The starting design is an antibody Fv modelled against an aspartate/glutamate racemase family protein from Enterobacteriaceae. All structures and effects on binding described here are computed, not measured.

Target sequence: MKKLGLIGGTGPESTLLYYRKFVYEANKRIGDTFFPSLTIESINVYDVLAMCGREDYEALTKYLAKAVGNLVAAGAEVVALTGNTPHIVFNELQSCTTVPLTCSPLISTPRC

Starting design: VH: QVKLQQSGAEFVKAGASVKLSCKTSGYDEDYVFLHWVKQSPGQGLEWIGEIYPESGYQNYNQKFKGKATLTVDKSSSTAYMHLNSLTSEDSAVYYCTSFLFVSDSWGQGTTVTVSS VL: DIELTQSPLSLPVSLGDQASISCTSSQSLLSFNGNNYLHWYLQKPGQSPKLLIYTASYRYSGVPDRFSGSGSGTDFTLKISRVEAADLGIYFCSQIFGGSLTFGGGTKLEIK

Predicted complex (target, then binder):
Amino acid sequence: MKKLGLIGGTGPESTLLYYRKFVYEANKRIGDTFFPSLTIESINVYDVLAMCGREDYEALTKYLAKAVGNLVAAGAEVVALTGNTPHIVFNELQSCTTVPLTCSPLISTPRC
Amino acid sequence: QVKLQQSGAEFVKAGASVKLSCKTSGYDEDYVFLHWVKQSPGQGLEWIGEIYPESGYQNYNQKFKGKATLTVDKSSSTAYMHLNSLTSEDSAVYYCTSFLFVSDSWGQGTTVTVSS
Amino acid sequence: DIELTQSPLSLPVSLGDQASISCTSSQSLLSFNGNNYLHWYLQKPGQSPKLLIYTASYRYSGVPDRFSGSGSGTDFTLKISRVEAADLGIYFCSQIFGGSLTFGGGTKLEIK
């Protein structure tokens, strides 16, 4: 299983829900004695909201790219975004790096 | 907007090494993934690798492992690509780019000409 | 690695004609969120490549609406509804899916 990096803090309660869902869904699918490895980069949602409020999507993309860089430096092999607001620039973020991105915890939802 | 300024043309002998530079400027220039791309004669494009200057994270095209080494100097906001053991097959135009689709940014390219 | 095959390699047209360029991927570029991570660039003579279309069908800022991208999975098409002299150059498709970045071989658009 690839190591997950999670961009969290967007907001904090959403991050807790995604963490719980990811860990227990992986446990259900893989085995009773398995919890997945992960790293969380918790960012400030108010910075994200400020960038969105002024429509500075270049700044938002760079801000999230920093979180991706930190996660891969910690060993993440795939990076997930949490919260609806960071997903505004998902395509831009995925297109600026070879690091694989996903938009939600590991259950097969087609919508992001 | 991030701007990318590349170093000038290089004329080098086979077997030598060359170090190309890409200076970034603009807002938050240290917080972009920076990529290097080779354009061979006959116009093919090949991705060489990427570096994230803040953390030093790197990922290389397997074909260029051992040929290219990517580094950064954060104090000068300059990324470097070192090419070793040059042959005529290394003669190409080399670009740096951020692949930021909100503000597409490519350097002007650096021509490397390898002579025997 | 994911291979991208472009056709044709050379496309001579008259001004005002429609042009169509194909890009075929060795693996599906369709992501879990329904997006196809295929991009199109134009390189005019003596210039660096410039982004035209990202994520199969989205026009980059300032790109005229006579450029359109389509396709899904493995087969993608770039269309120019009315070719102008400024469209002369080499067109590349690219992808950044599955941990690497590759380019198609290029299509040279030539005015007759």

Binder residues are labelled HC (heavy chain) or LC (light chain) and numbered sequentially along each chain. The Fv sits across a helical face of the target and an adjoining loop. HC Tyr31, Val32 and Tyr52 lie along the helix bearing target Lys62, Lys66 and Gly69, while CDR-H3 reaches target Glu58, Glu92 and Ser95. HC His35, Glu50 and Asn59 hydrogen-bond to the target's Cys96–Thr98 stretch, and CDR-L1 meets target Asn91, Gln94 and Ser95. Each trial modifies the best design so far, called the reference.

Introducing HC p.Glu50Leu in the first trial sharply decreases predicted affinity. In the reference, this CDR-H2 glutamate hydrogen-bonds to target Thr97 and Thr98, including the Thr98 backbone. Leucine has no polar atoms in its side chain, so the likely cost is leaving those groups without a partner. The variant cannot be placed confidently on the target, and the glutamate stays.

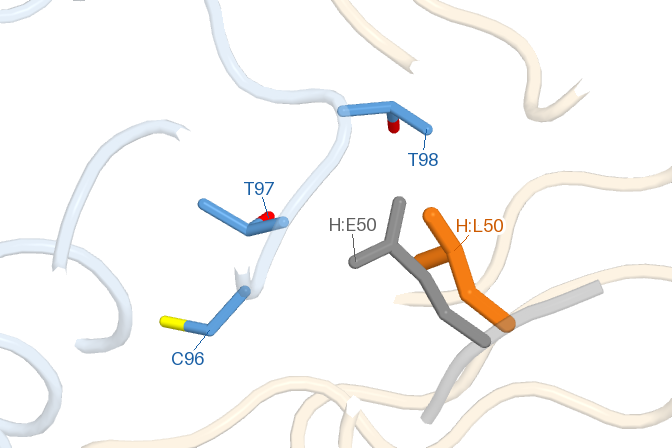
HC p.Glu50Leu, laid onto the reference pose beside target Cys96, Thr97 and Thr98, with the old side chain gray, the new one orange and target residues blue. The close-ups each come from a single predicted structure, whose polar contacts are dashed; the description keeps to bonds found in a majority of the models.

Adding HC p.Phe33Arg, HC p.Ser55Arg and LC p.Gly99Glu together should make binding weaker. HC Phe33 in CDR-H1 rests against target Val68 and Thr97, HC Ser55 grazes target Gly69 and Ala73, and LC Gly99 grazes target Thr98. Charged side chains may suit these uncharged surfaces poorly, but the variant's pose is uncertain and no single substitution can be blamed. None is kept.

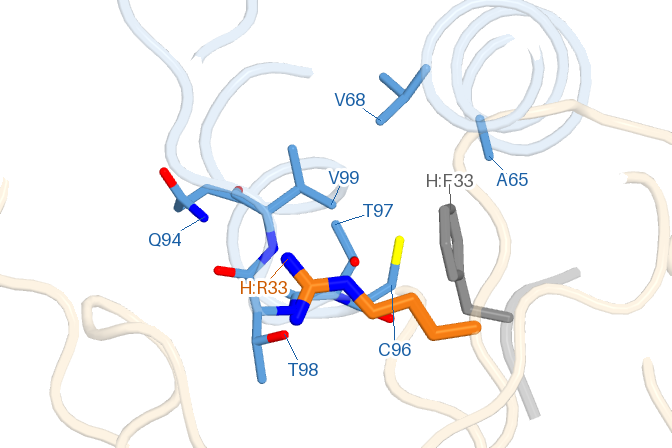
HC p.Phe33Arg, laid onto the reference pose near target Ala65, Val68 and Thr97.

The LC p.Asn35Leu variant is predicted to underperform the reference. This CDR-L1 asparagine hydrogen-bonds to target Asn91. Leucine is similar in size but lacks the amide, which suggests that polarity matters here, although there is no reliable pose to confirm it. The asparagine remains.

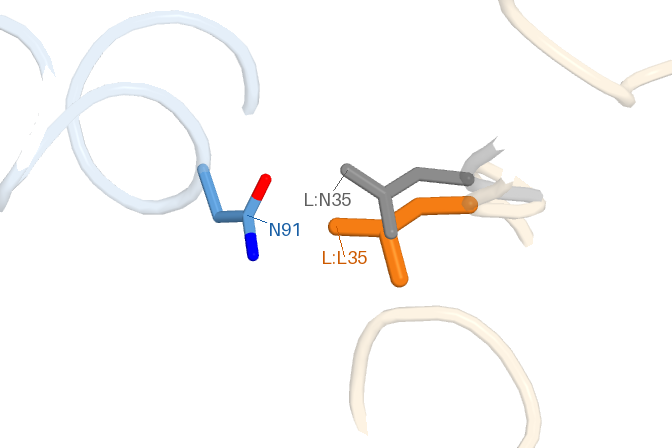
LC p.Asn35Leu beside target Asn91.

As far as predicted binding goes, combining HC p.Ser55Asn, LC p.Ser31Leu and LC p.Tyr37Phe is beneficial. The longer HC Asn55 hydrogen-bonds to the backbone of target Gly69 and lies against Ala73, both of which serine only grazed. LC Leu31 brushes target Phe90 and Gln94, where serine had no steady contact. LC Phe37 gives up the tyrosine's hydrogen bond to target Asn91 but still packs against Asn91 and Gln94, and LC Asn33 gains a bond to Asn91. The credit cannot be divided, and all three substitutions enter the reference.

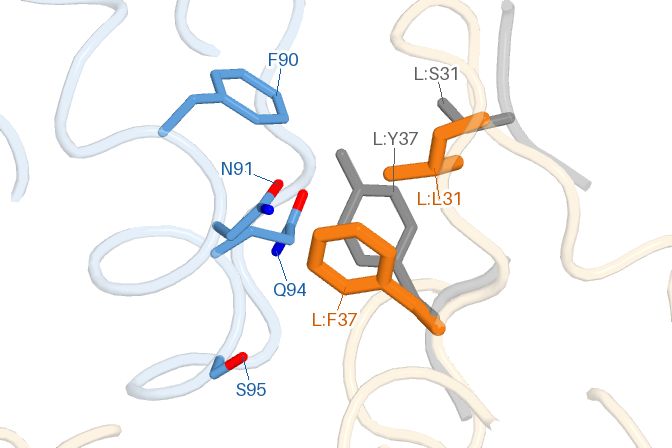
LC p.Tyr37Phe and LC p.Ser31Leu with target Phe90, Asn91, Gln94 and Ser95.

What pairing LC p.Asn33Leu with LC p.Gly99Pro does to modelled binding is reduce it greatly. The first removes the amide that has just engaged target Asn91. The second stiffens CDR-L3 next to target Thr98 and takes away a backbone NH. Either could be responsible, and the variant finds no convincing placement. Both are discarded.

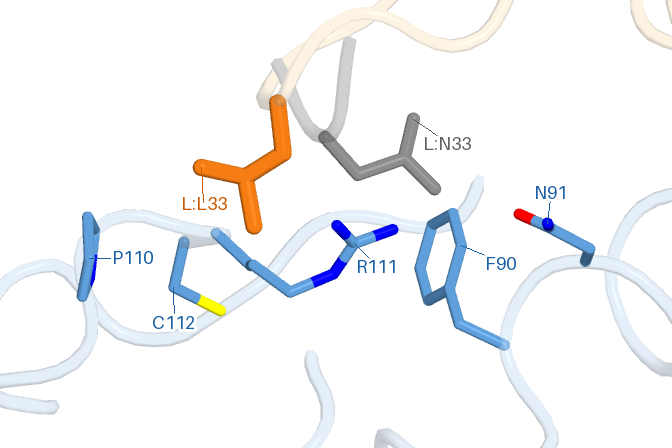
LC p.Asn33Leu, laid onto the reference pose near target Phe90, Asn91 and Arg111.

With HC p.Phe33Tyr and LC p.Gly99Pro, predicted binding comes out far weaker than for the reference. HC Phe33 nestles against target Val68, Cys96 and Thr97, where an extra hydroxyl might not fit. The proline shared with the previous trial is an obvious suspect, but it is never tested alone, and the pose is again unresolved. The reference stands.

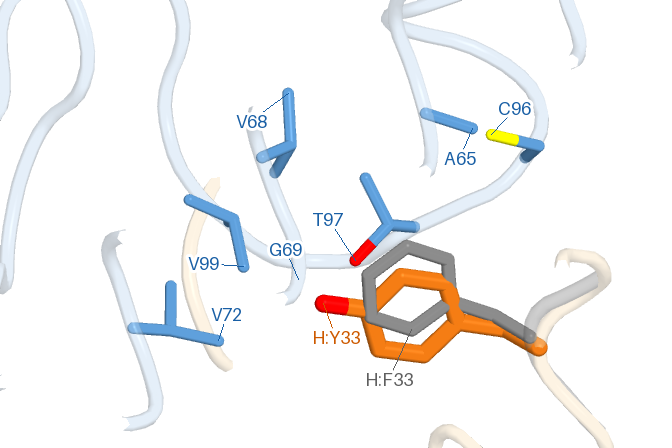
HC p.Phe33Tyr, laid onto the reference pose near target Val68, Cys96 and Thr97.

Introducing HC p.Phe101Ile and HC p.Val102Arg into CDR-H3 increases predicted affinity. HC Ile101 keeps the phenylalanine's contact with target Glu92 and adds Ser95. HC Val102 has no steady contact in the current reference, whereas arginine lies against target Glu92 and forms a salt bridge with it. HC Phe33 meanwhile loses touch with target Val68. Charge pairing is a plausible contributor, though the two substitutions are not separated. Both are carried forward.

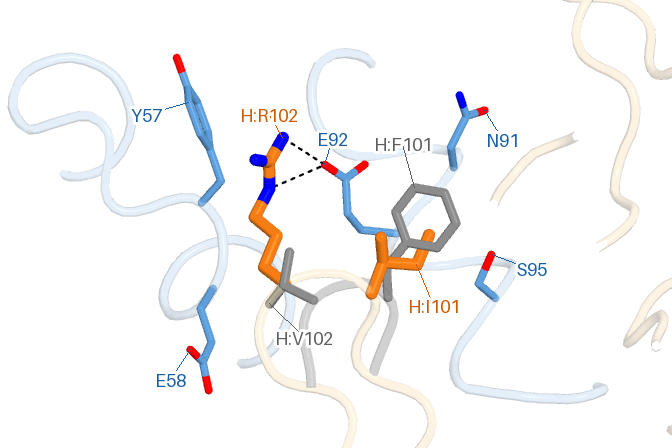
HC p.Phe101Ile and HC p.Val102Arg with target Tyr57, Glu58, Glu92 and Ser95.

Adding HC p.Tyr52Ser and HC p.Arg102Ser should make binding essentially no different. HC Ser52 loses the ring's contacts with target Ala65, Lys66 and Gly69, but HC Val32 now reaches Ala65, and HC Asn55 swaps its hydrogen bond to Gly69 for simple packing. HC Ser102 replaces the salt bridge with side-chain and backbone hydrogen bonds to target Glu92. Neither the ring nor the positive charge therefore appears indispensable, although opposing effects could be cancelling. The reference is unchanged.

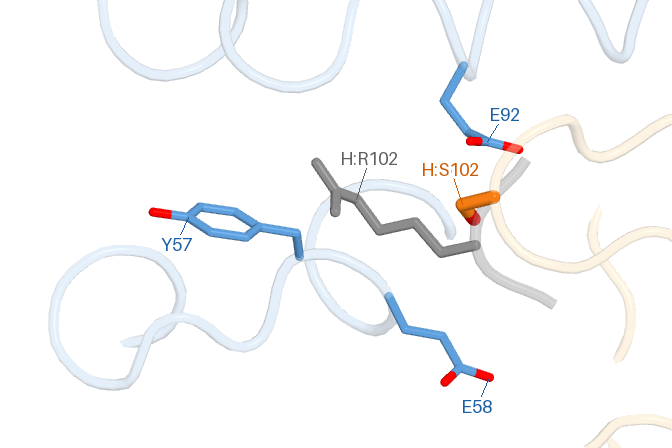
HC p.Arg102Ser with target Tyr57, Glu58 and Glu92.

The LC p.Ile96Val variant's modelled binding parallels the reference. One carbon shorter, this CDR-L3 side chain still meets target Ser95 and Thr98 but no longer Thr97. That last contact seems to add little. Isoleucine is retained.

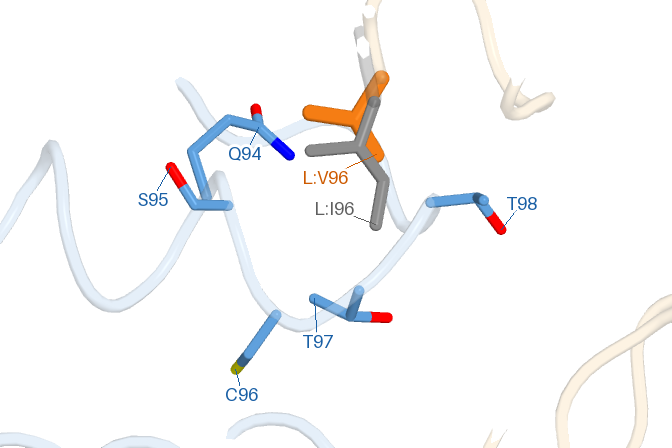
LC p.Ile96Val beside target Ser95, Thr97 and Thr98.

For predicted binding, HC p.Ser103Ala is neutral. Alanine trades the serine's hydrogen bond to target Glu58 for simple contact, and HC Phe33 regains target Val68. A hydrogen bond may be worth little when water can take its place, which could be the case here. Serine stays.

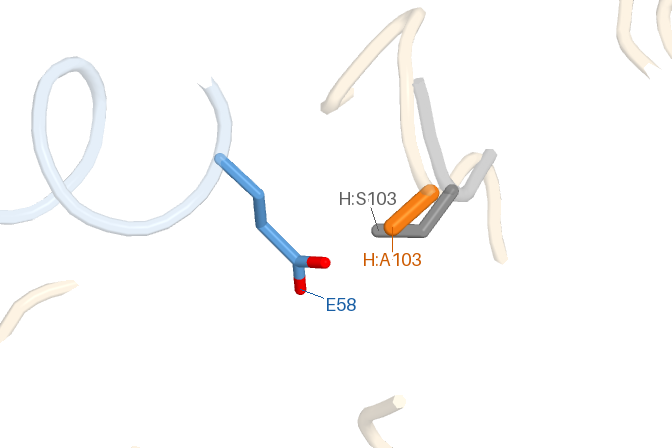
HC p.Ser103Ala beside target Glu58.

What HC p.Ile101Leu does to computed binding is essentially nothing. Both isomers lie against target Glu92 and Ser95, so the position seems indifferent to where the side chain branches. The reference keeps isoleucine.

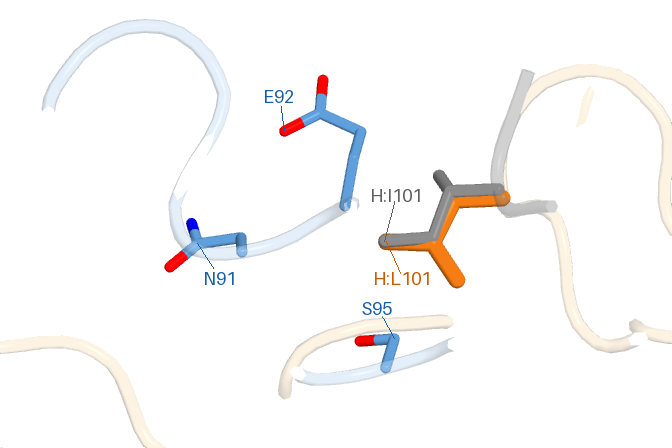
HC p.Ile101Leu with target Asn91, Glu92 and Ser95.

With HC p.Phe99Tyr, predicted binding comes out weaker than for the reference. Both rings make only glancing contact with target Ser95 and Cys96, so the contacts do not explain the loss. The hydroxyl may be awkward to accommodate at the base of CDR-H3. Phenylalanine remains.

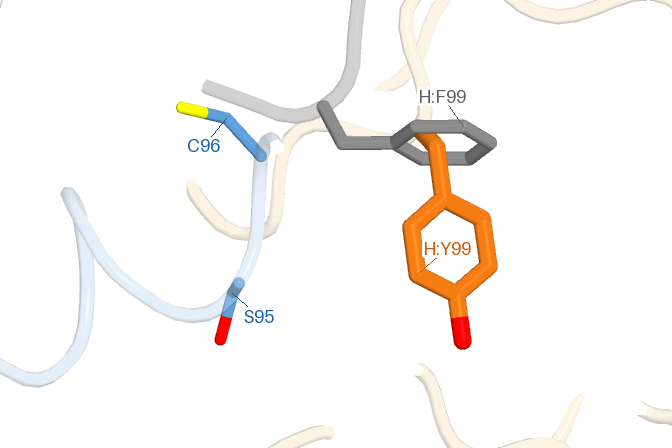
HC p.Phe99Tyr near target Ser95 and Cys96.

Introducing HC p.Tyr52Phe increases predicted affinity. The ring covers target Ala65, Lys66 and Gly69 as before, and HC Phe33 recovers its contact with target Val68. The tyrosine's hydrogen bond to the target Lys66 backbone, present at the start, is already absent from the reference. Removing an unpaired hydroxyl may thus lower the cost of burying the ring. This variant becomes the reference.

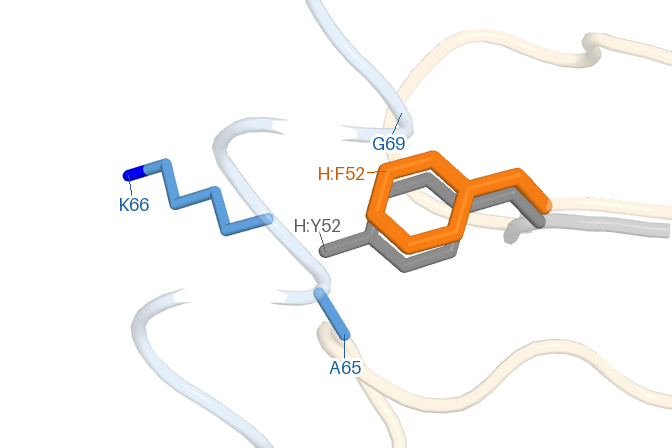
HC p.Tyr52Phe against target Ala65, Lys66 and Gly69.

Adding LC p.Phe37Leu should make binding tighter. Leucine contacts target Asn91 and Gln94 just as phenylalanine does, while nearby LC Phe32 gains target His87 and lets go of Thr102. The smaller side chain perhaps allows CDR-L1 to settle more comfortably. The substitution is carried forward.

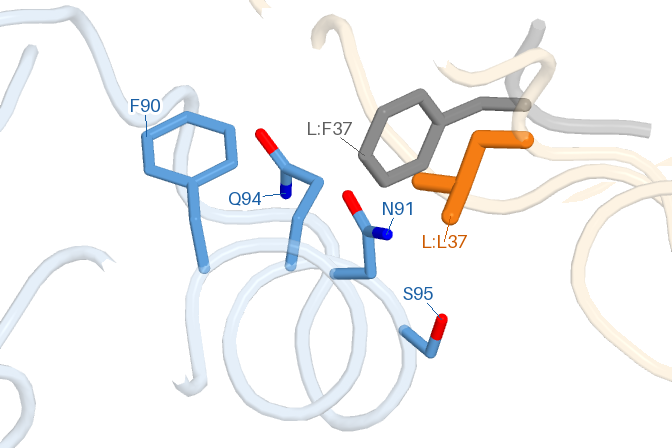
LC p.Phe37Leu with target Phe90, Asn91, Gln94 and Ser95.

The variant combining HC p.Glu50Asn, HC p.Ser98His and LC p.Gly99Ala is predicted to underperform the reference by a wide margin. Asparagine is shorter than HC Glu50 and uncharged, so it may fail to sustain the bonds to target Thr97 and Thr98. Histidine adds bulk where HC Ser98 skims target Cys96. Alanine restricts LC Gly99, which now forms a backbone-to-backbone hydrogen bond with target Thr98. With three substitutions and no trustworthy pose, the cause stays open, and none is adopted.

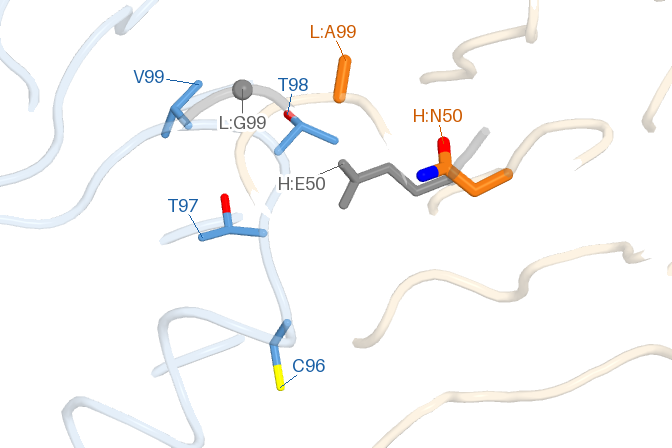
HC p.Glu50Asn and LC p.Gly99Ala near target Cys96, Thr97, Thr98 and Val99.

The best design overall is the reference established by LC p.Phe37Leu, which has a confidently modelled interface and is predicted to bind far better than the start. Relative to the start, it carries HC p.Tyr52Phe, p.Ser55Asn, p.Phe101Ile and p.Val102Arg, along with LC p.Ser31Leu and p.Tyr37Leu.

Final design: VH: QVKLQQSGAEFVKAGASVKLSCKTSGYDEDYVFLHWVKQSPGQGLEWIGEIFPENGYQNYNQKFKGKATLTVDKSSSTAYMHLNSLTSEDSAVYYCTSFLIRSDSWGQGTTVTVSS VL: DIELTQSPLSLPVSLGDQASISCTSSQSLLLFNGNNLLHWYLQKPGQSPKLLIYTASYRYSGVPDRFSGSGSGTDFTLKISRVEAADLGIYFCSQIFGGSLTFGGGTKLEIK

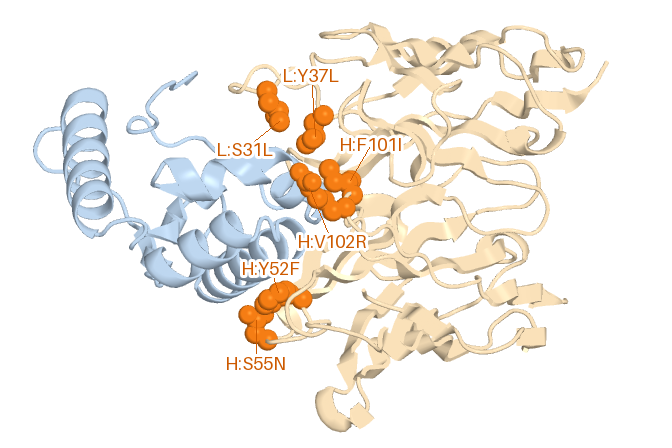
The whole final complex, with the target pale blue, the binder pale orange and side chains that differ from the start as orange spheres.

For this target, the predictions favor keeping two polar anchors: glutamate at HC 50 for target Thr97 and Thr98, and asparagine at LC 35 for target Asn91. Leucine alone at either position weakens predicted binding. Around these anchors, they favor phenylalanine over tyrosine at HC 52 and HC 99, and a compact leucine at LC 37. From combined trials, they also support asparagine at HC 55 for the target Gly69 backbone, leucine at LC 31 by target Phe90, and arginine or perhaps serine at HC 102 for target Glu92. HC 101 and LC 96 tolerate similar aliphatic side chains, and HC 103 can do without its hydroxyl. Replacing LC Gly99, LC Asn33, HC Phe33 or HC Ser98 looks best avoided, since every variant that does so is predicted to bind worse, though none of those substitutions is tested alone.